Designing a minibinder for a Nocardia SmtB homolog

The target is a homolog of the transcriptional repressor SmtB from Nocardia.

Target sequence: MGEPQSTKGSPVQRGQLALRGVDIRAWARRFDLLSDPGRLEILLCLHRCPGITVGELAAATGRTENSISQALRVLRHENFITSTRMGRAVANHLDDPIIHEVLHNIGATHD

Starting minibinder: MEAIKELLEALENMVKKAKEKGSKELFEFAKSIAQVFKKYFAESEEEKELFDEALERFEEIFNS

A model of the two together, with the target as the first chain:
Amino acid sequence: MGEPQSTKGSPVQRGQLALRGVDIRAWARRFDLLSDPGRLEILLCLHRCPGITVGELAAATGRTENSISQALRVLRHENFITSTRMGRAVANHLDDPIIHEVLHNIGATHD
Amino acid sequence: MEAIKELLEALENMVKKAKEKGSKELFEFAKSIAQVFKKYFAESEEEKELFDEALERFEEIFNS
Repeated sequence: MGEPQSTKGSPVQRGQLALRGVDIRAWARRFDLLSDPGRLEILLCLHRCPGITVGELAAATGRTENSISQALRVLRHENFITSTRMGRAVANHLDDPIIHEVLHNIGATHD
Repeated sequence: MEAIKELLEALENMVKKAKEKGSKELFEFAKSIAQVFKKYFAESEEEKELFDEALERFEEIFNS
């Protein structure tokens, strides 16, 4: 009956603060997954070449198509990329605004 | 606060791996993440200081 909610904010505000903490921890685990120069190279290619295919990524990185496909599966599972069928080819797109901004900052030195 | 520390620990490990592998790109990736998350998720001066202190440590680790 005498709840002290007035000193801690509304239930919505408390929920938002809790979700903020969860979101950051989820990101920490996801970035640990990206602590790999090979996966970063793929992300940089996706940033520069939206719609790039597995074959194009293999050619650009010197890796096999099977290796590229496996890496893309991990990235897709974590919602970093979206894949769209374009006839026989599958186009890959960077689909996370935070990752896009992170990679853009790195790419700023390309201008 | 604890979530930010977990993120920064993961990024510090990324920087150590970047130094081990000689990957400037991975180092720059870690720094960019810290800067972006400071911009969008650090709300208090204490939280901002945690990011700034981490960024200084990243430089020390990679350039040591």

Every structure and binding outcome here is computed, not measured.

The first mutant carries Tyr40→Asn and Glu43→His. Tyr40, in the binder's second helix, lies against target Glu101 and hydrogen-bonds to it, while loop residue Glu43 grazes target Arg20. Here is the prediction: binding is flat. Asn40 keeps the hydrogen bond, which may make the ring dispensable, and His43 stays peripheral. The starting design remains the parent sequence.

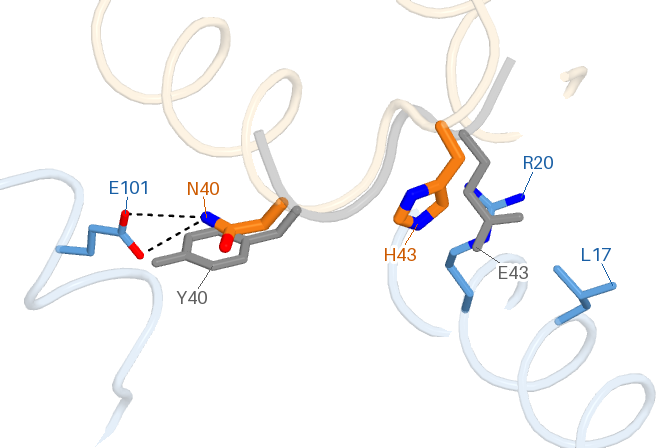
Tyr40→Asn and Glu43→His near target Arg20 and Glu101, with old side chains gray, new ones orange and target residues blue. The close-ups each come from a single predicted structure, whose polar contacts are dashed; the text goes by what most predictions agree on, which may be fewer bonds.

Next come Glu25→Leu and Phe41→Tyr, both in helix 2. Glu25 brushes target Leu40, and Phe41 rests on target Arg20, Ile24 and Ile98. Binding-wise, the mutant is predicted to be unchanged. Leu25 settles against Leu40 and Tyr41 meets target Leu19 and Ile24, but binder Lys39 loses its salt bridge to target Glu101. Gains and losses may cancel, and neither swap is kept.

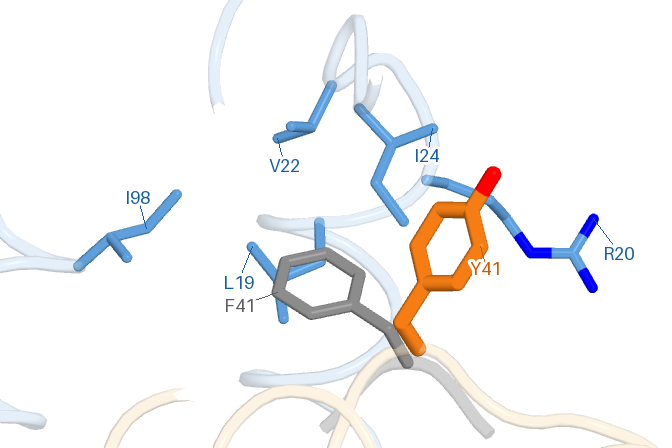
Phe41→Tyr beside target Leu19, Arg20, Ile24 and Ile98.

Glu28→Gln and Ser32→Tyr alter the middle of helix 2. Glu28 skims target Ile106, while Ser32 hydrogen-bonds to target Asn105 and the backbone of target Val102. Set against the parent sequence, this mutant is modelled as the weaker binder, and is dropped. Gln28 changes little, but Tyr32 leans on Asn105 and Ile106 without those hydrogen bonds. A small hydroxyl side chain probably suits this close approach better.

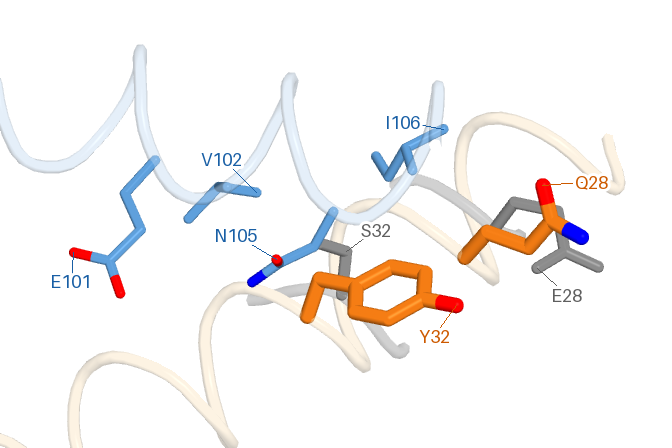
Ser32→Tyr and Glu28→Gln facing target Val102, Asn105 and Ile106.

Now take Phe29→Val with Glu43→Trp. Phe29, on helix 2, fills a hydrophobic pocket of target Phe31, Leu34, Leu40, Val102, Leu103 and Ile106; Glu43 is marginal. As far as predicted binding goes, the pair is detrimental, so the parent sequence stands. Val29 reaches only Leu40 and Ile106, and Trp43 hardly meets the target. Valine likely leaves the pocket underfilled.

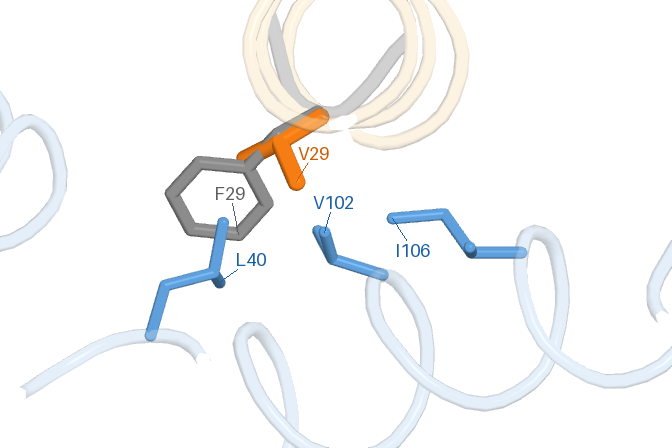
Phe29→Val near target Leu40, Val102 and Ile106, with the old binder superposed on the new pose.

The next swaps are Glu2→Asp and Ile33→Val. Glu2, in helix 1, has no lasting target contact, and Ile33, in helix 2, touches target Phe31 and Val102. The mutant's computed affinity seems to match that of the parent sequence, which stays. Asp2 just reaches target Arg25, and Val33 keeps the same partners, suggesting that position 33 needs little bulk.

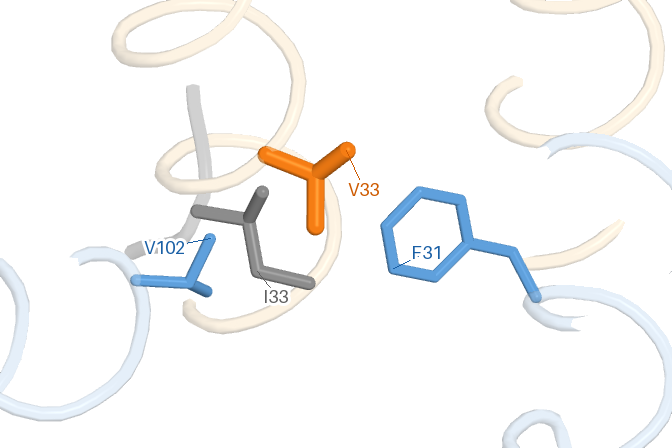
Ile33→Val against target Phe31 and Val102.

Phe29→Ile and Phe37→Ile replace the pocket ring and another helix 2 ring, which contacts target Trp27, Phe31 and Ile98. Relative to the parent sequence, this mutant is expected to bind far worse, and is discarded. It yields no reliable complex, so its contacts cannot be read. Branched isoleucines plausibly cannot replace these broad, flat surfaces, though each swap's share is unknown.

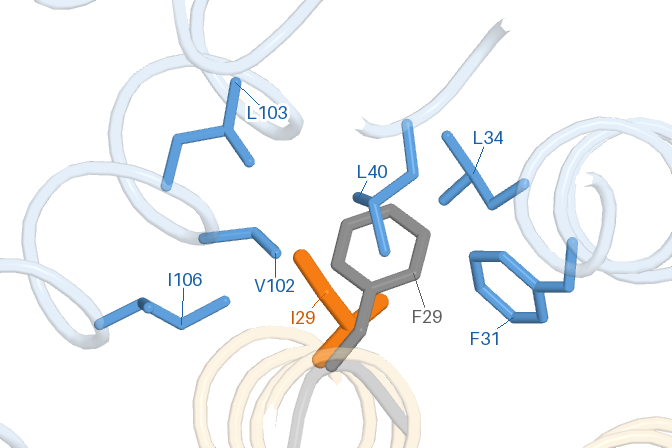
Phe29→Ile with target Phe31, Leu34, Leu40, Val102, Leu103 and Ile106.

Leu7→Ala and Asn13→Arg both sit in helix 1. Leu7 lies against target Ile24, Ala28 and Phe31, while Asn13 has no regular partner. The prediction here: binding is up. Ala7 only grazes those residues, Arg13 forms a salt bridge with target Asp32, and binder Ala10 and Met14 gain contacts with target Phe31 and Leu34, respectively. The charge pair may help, or the smaller side chain may let the helix settle closer. This mutant becomes the parent sequence.

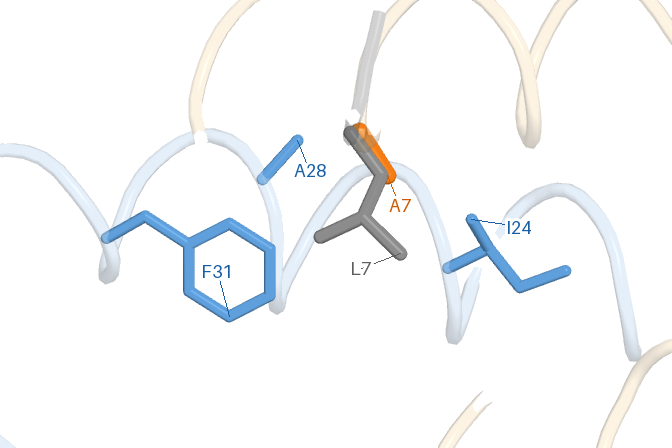
Leu7→Ala facing target Ile24, Ala28 and Phe31.

Consider Leu26→Ile with Ala42→Gly. Leu26, early in helix 2, covers target Ser35, Pro37 and Leu40, and loop residue Ala42 brushes target Arg20. In the model, binding is impaired, and the swaps are left behind. Gly42 makes no steady contact, and both Ile26 and binder Met14 lose Ser35. Branching near the backbone may fit poorly here, or glycine may loosen the binder's loop.

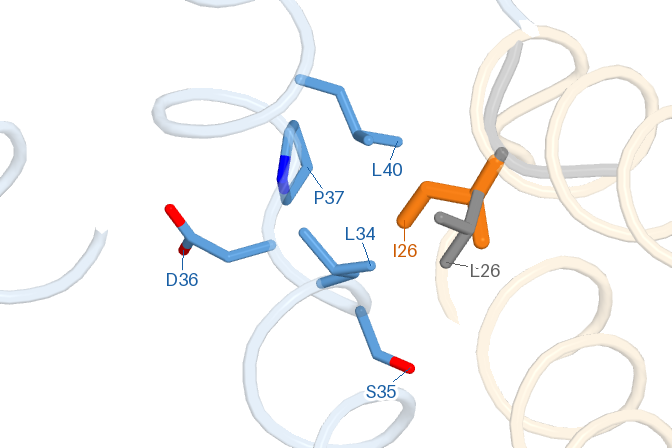
Leu26→Ile near target Ser35, Pro37 and Leu40.

Another mutant combines Ser23→Asp and Phe37→Leu. Ser23, in the loop before helix 2, touches target Pro37, and Phe37 now meets target Trp27 and Phe31. Compared with the parent sequence, this is predicted to be much the weaker binder, and is set aside. Leu37 keeps its partners, but Asp23 and binder Lys21 lose Pro37, and binder Met14 leaves target Leu34 and Ser35. Either the added charge or the loss of ring-to-ring packing could be responsible.

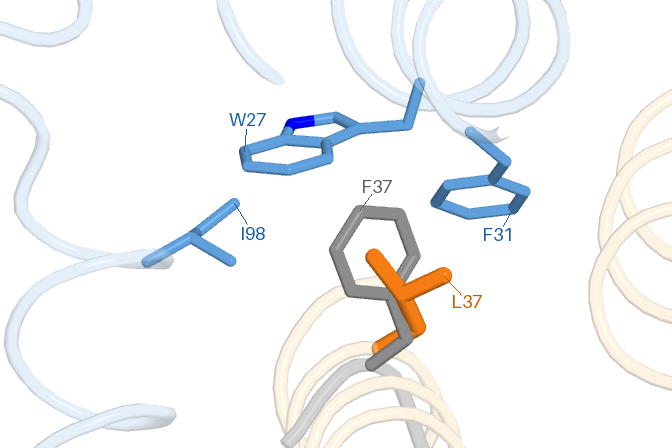
Phe37→Leu beside target Trp27, Phe31 and Ile98.

Ile33→Ala and Tyr40→Arg return to helix 2, where Ile33 contacts target Phe31 and Val102, and Tyr40 hydrogen-bonds to target Glu101. For computed binding, the pair is beneficial. Ala33 retains its partners, while Arg40 forms a salt bridge with Glu101 and lies along target Ile98. Arginine offers both a positive tip and a nonpolar stem, which may explain the gain, although alanine could also ease the fit. Both swaps enter the parent sequence.

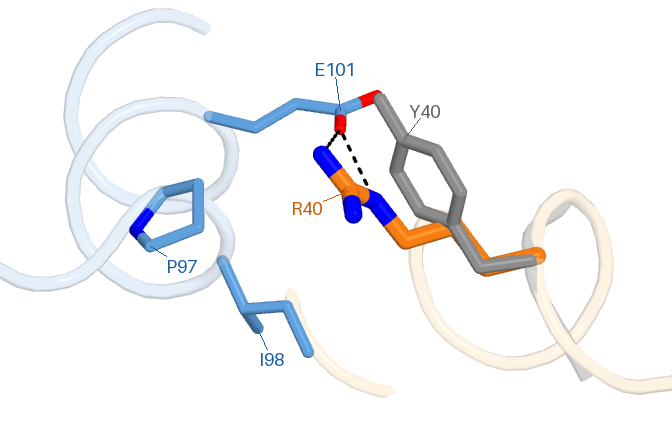
Tyr40→Arg near target Pro97, Ile98 and Glu101.

Next are Lys17→Phe and Glu28→Gln. Lys17, on helix 1, hydrogen-bonds to the backbone of target Ser35, and Glu28 rests on target Ile106. Predicted affinity appears the same as for the parent sequence, and neither swap is adopted. Phe17 trades the hydrogen bond for contact with target Pro37, which binder Lys21 loses, and Gln28 touches Ile106 lightly. Its apparent tolerance here points to Ser32→Tyr as the likelier cause of the earlier drop.

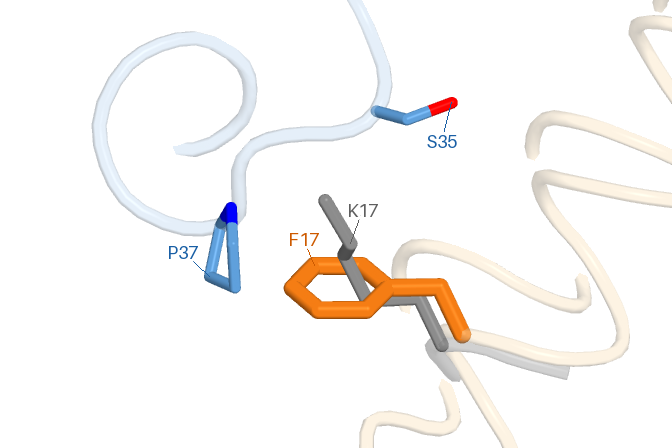
Lys17→Phe by target Ser35 and Pro37.

Glu25→Leu and Leu26→Met change neighbors in helix 2. Glu25 now touches target Leu44, and Leu26 covers target Ser35, Pro37 and Leu40. Relative to the parent sequence, the model expects better binding. Leu25 lies against target Leu40 and Glu41, and Met26 adds target Asp36 to the old contacts. Flexible methionine may follow the target's loop more closely, while leucine removes a negative charge near Glu41. Leu25 brought no net gain alongside Tyr41, so its role is uncertain. This is the new parent sequence.

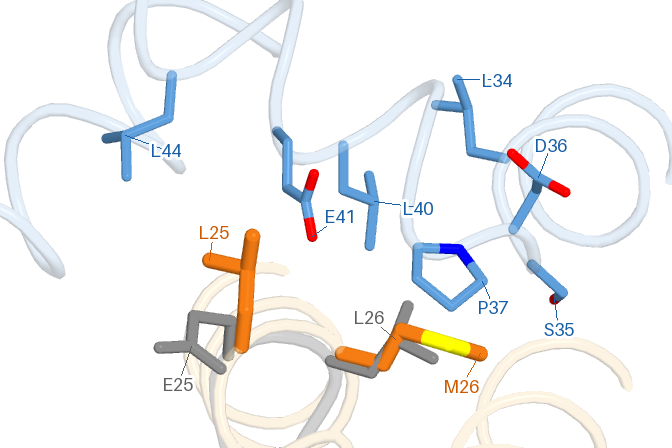
Leu26→Met and Glu25→Leu along target Ser35, Asp36, Pro37, Leu40, Glu41 and Leu44.

Now take Glu6→Lys with Phe29→Tyr. Glu6, in helix 1, forms a salt bridge with target Arg25, and Phe29 fills its pocket, which now includes target Ile99. The computed call: binding is down, and the parent sequence holds. Lys6 loses the bridge and only grazes target Ala28, while Tyr29 keeps the pocket except for Ile99. Repulsion from Arg25 and a hydroxyl among hydrophobic residues are both plausible costs.

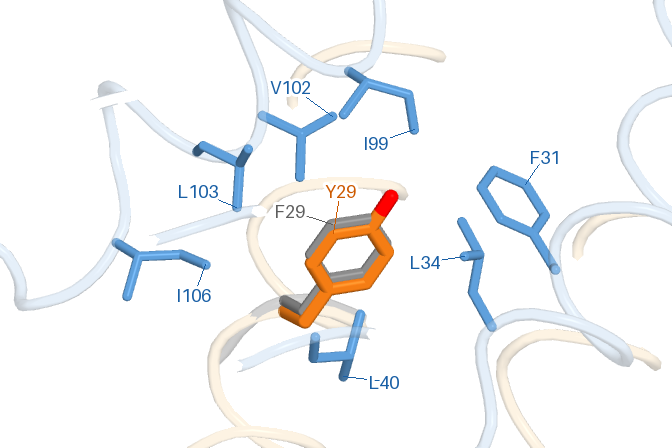
Phe29→Tyr among target Phe31, Leu34, Leu40, Ile99, Val102, Leu103 and Ile106.

Arg13→Ser and Lys39→Arg alter the binder's salt bridges to target Asp32 and Glu101, respectively. Predicted binding is unchanged, as is the parent sequence. Arg39 preserves its bridge, whereas Ser13 loses touch with the target. Unless Arg39 compensates, the Asp32 bridge contributes little, hinting that Leu7→Ala mattered in the earlier gain.

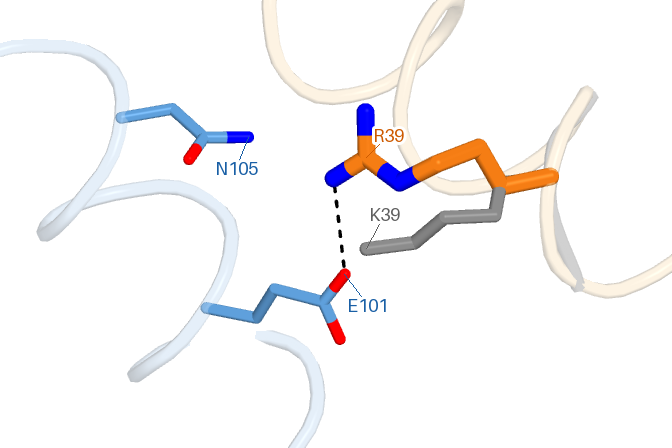
Lys39→Arg near target Glu101 and Asn105.

Another mutant carries Glu6→Tyr and Met26→Tyr. Glu6 pairs with target Arg25, and Met26 spans target Ser35, Asp36, Pro37 and Leu40. Next to the parent sequence, it is computed to be the weaker binder, and is not kept. Tyr6 touches Arg25 without a salt bridge. Tyr26 hydrogen-bonds to the Asp36 backbone but loses Pro37, as does binder Lys21. The missing charge, an overly rigid ring at 26, or both may be the cause.

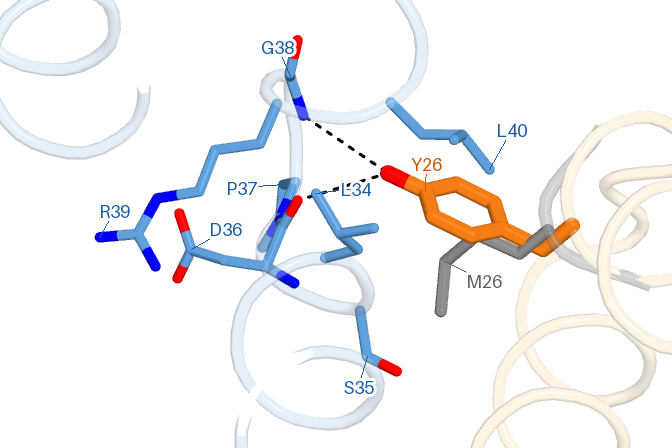
Met26→Tyr near target Ser35, Asp36, Pro37 and Leu40.

Lys21→Val and Val36→Ala shorten a helix 1 residue touching target Pro37 and a helix 2 residue touching target Glu101 and Val102. As far as modelled binding goes, the pair is neutral and is not carried forward. Val21 hardly reaches Pro37 and Ala36 keeps only Glu101, so the lost contacts are probably minor.

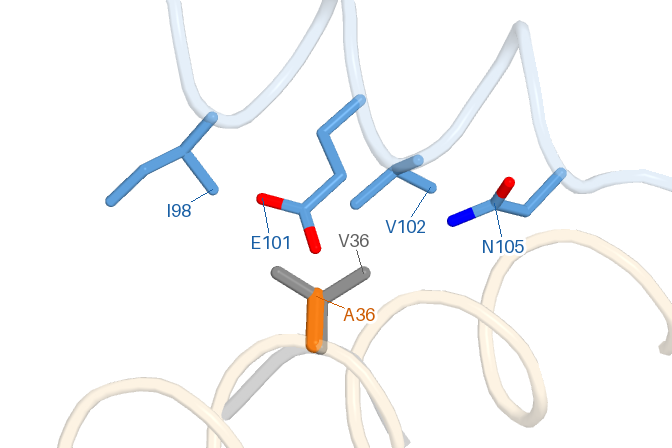
Val36→Ala near target Glu101 and Val102.

The best design overall carries Leu7→Ala, Asn13→Arg, Glu25→Leu, Leu26→Met, Ile33→Ala and Tyr40→Arg. Its interface is modelled confidently, and it is predicted to bind far better than the starting design.

Final minibinder: MEAIKEALEALERMVKKAKEKGSKLMFEFAKSAAQVFKKRFAESEEEKELFDEALERFEEIFNS

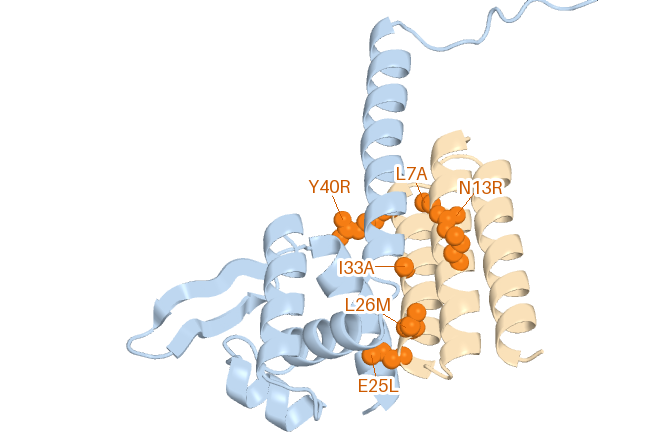
The whole final complex, with the target pale blue, the binder pale orange and side chains that differ from the start as orange spheres.

For this target, the predictions favor a hydrophobic core built on binder Phe29, in the pocket around target Leu34 and Val102, and binder Phe37, against target Trp27 and Phe31. They favor alanines at binder positions 7 and 33, a small hydrogen-bonding serine at 32, and leucine and methionine at 25 and 26 near target Leu40. At the rim, they favor an acid at binder position 6 for target Arg25 and bases at 39 and 40 for target Glu101.

They disfavor replacing either core phenylalanine, losing the acid at 6, aspartate at 23, tyrosine at 32, and isoleucine or tyrosine at 26. Since every swap is tested with a partner, each single-position preference remains an inference.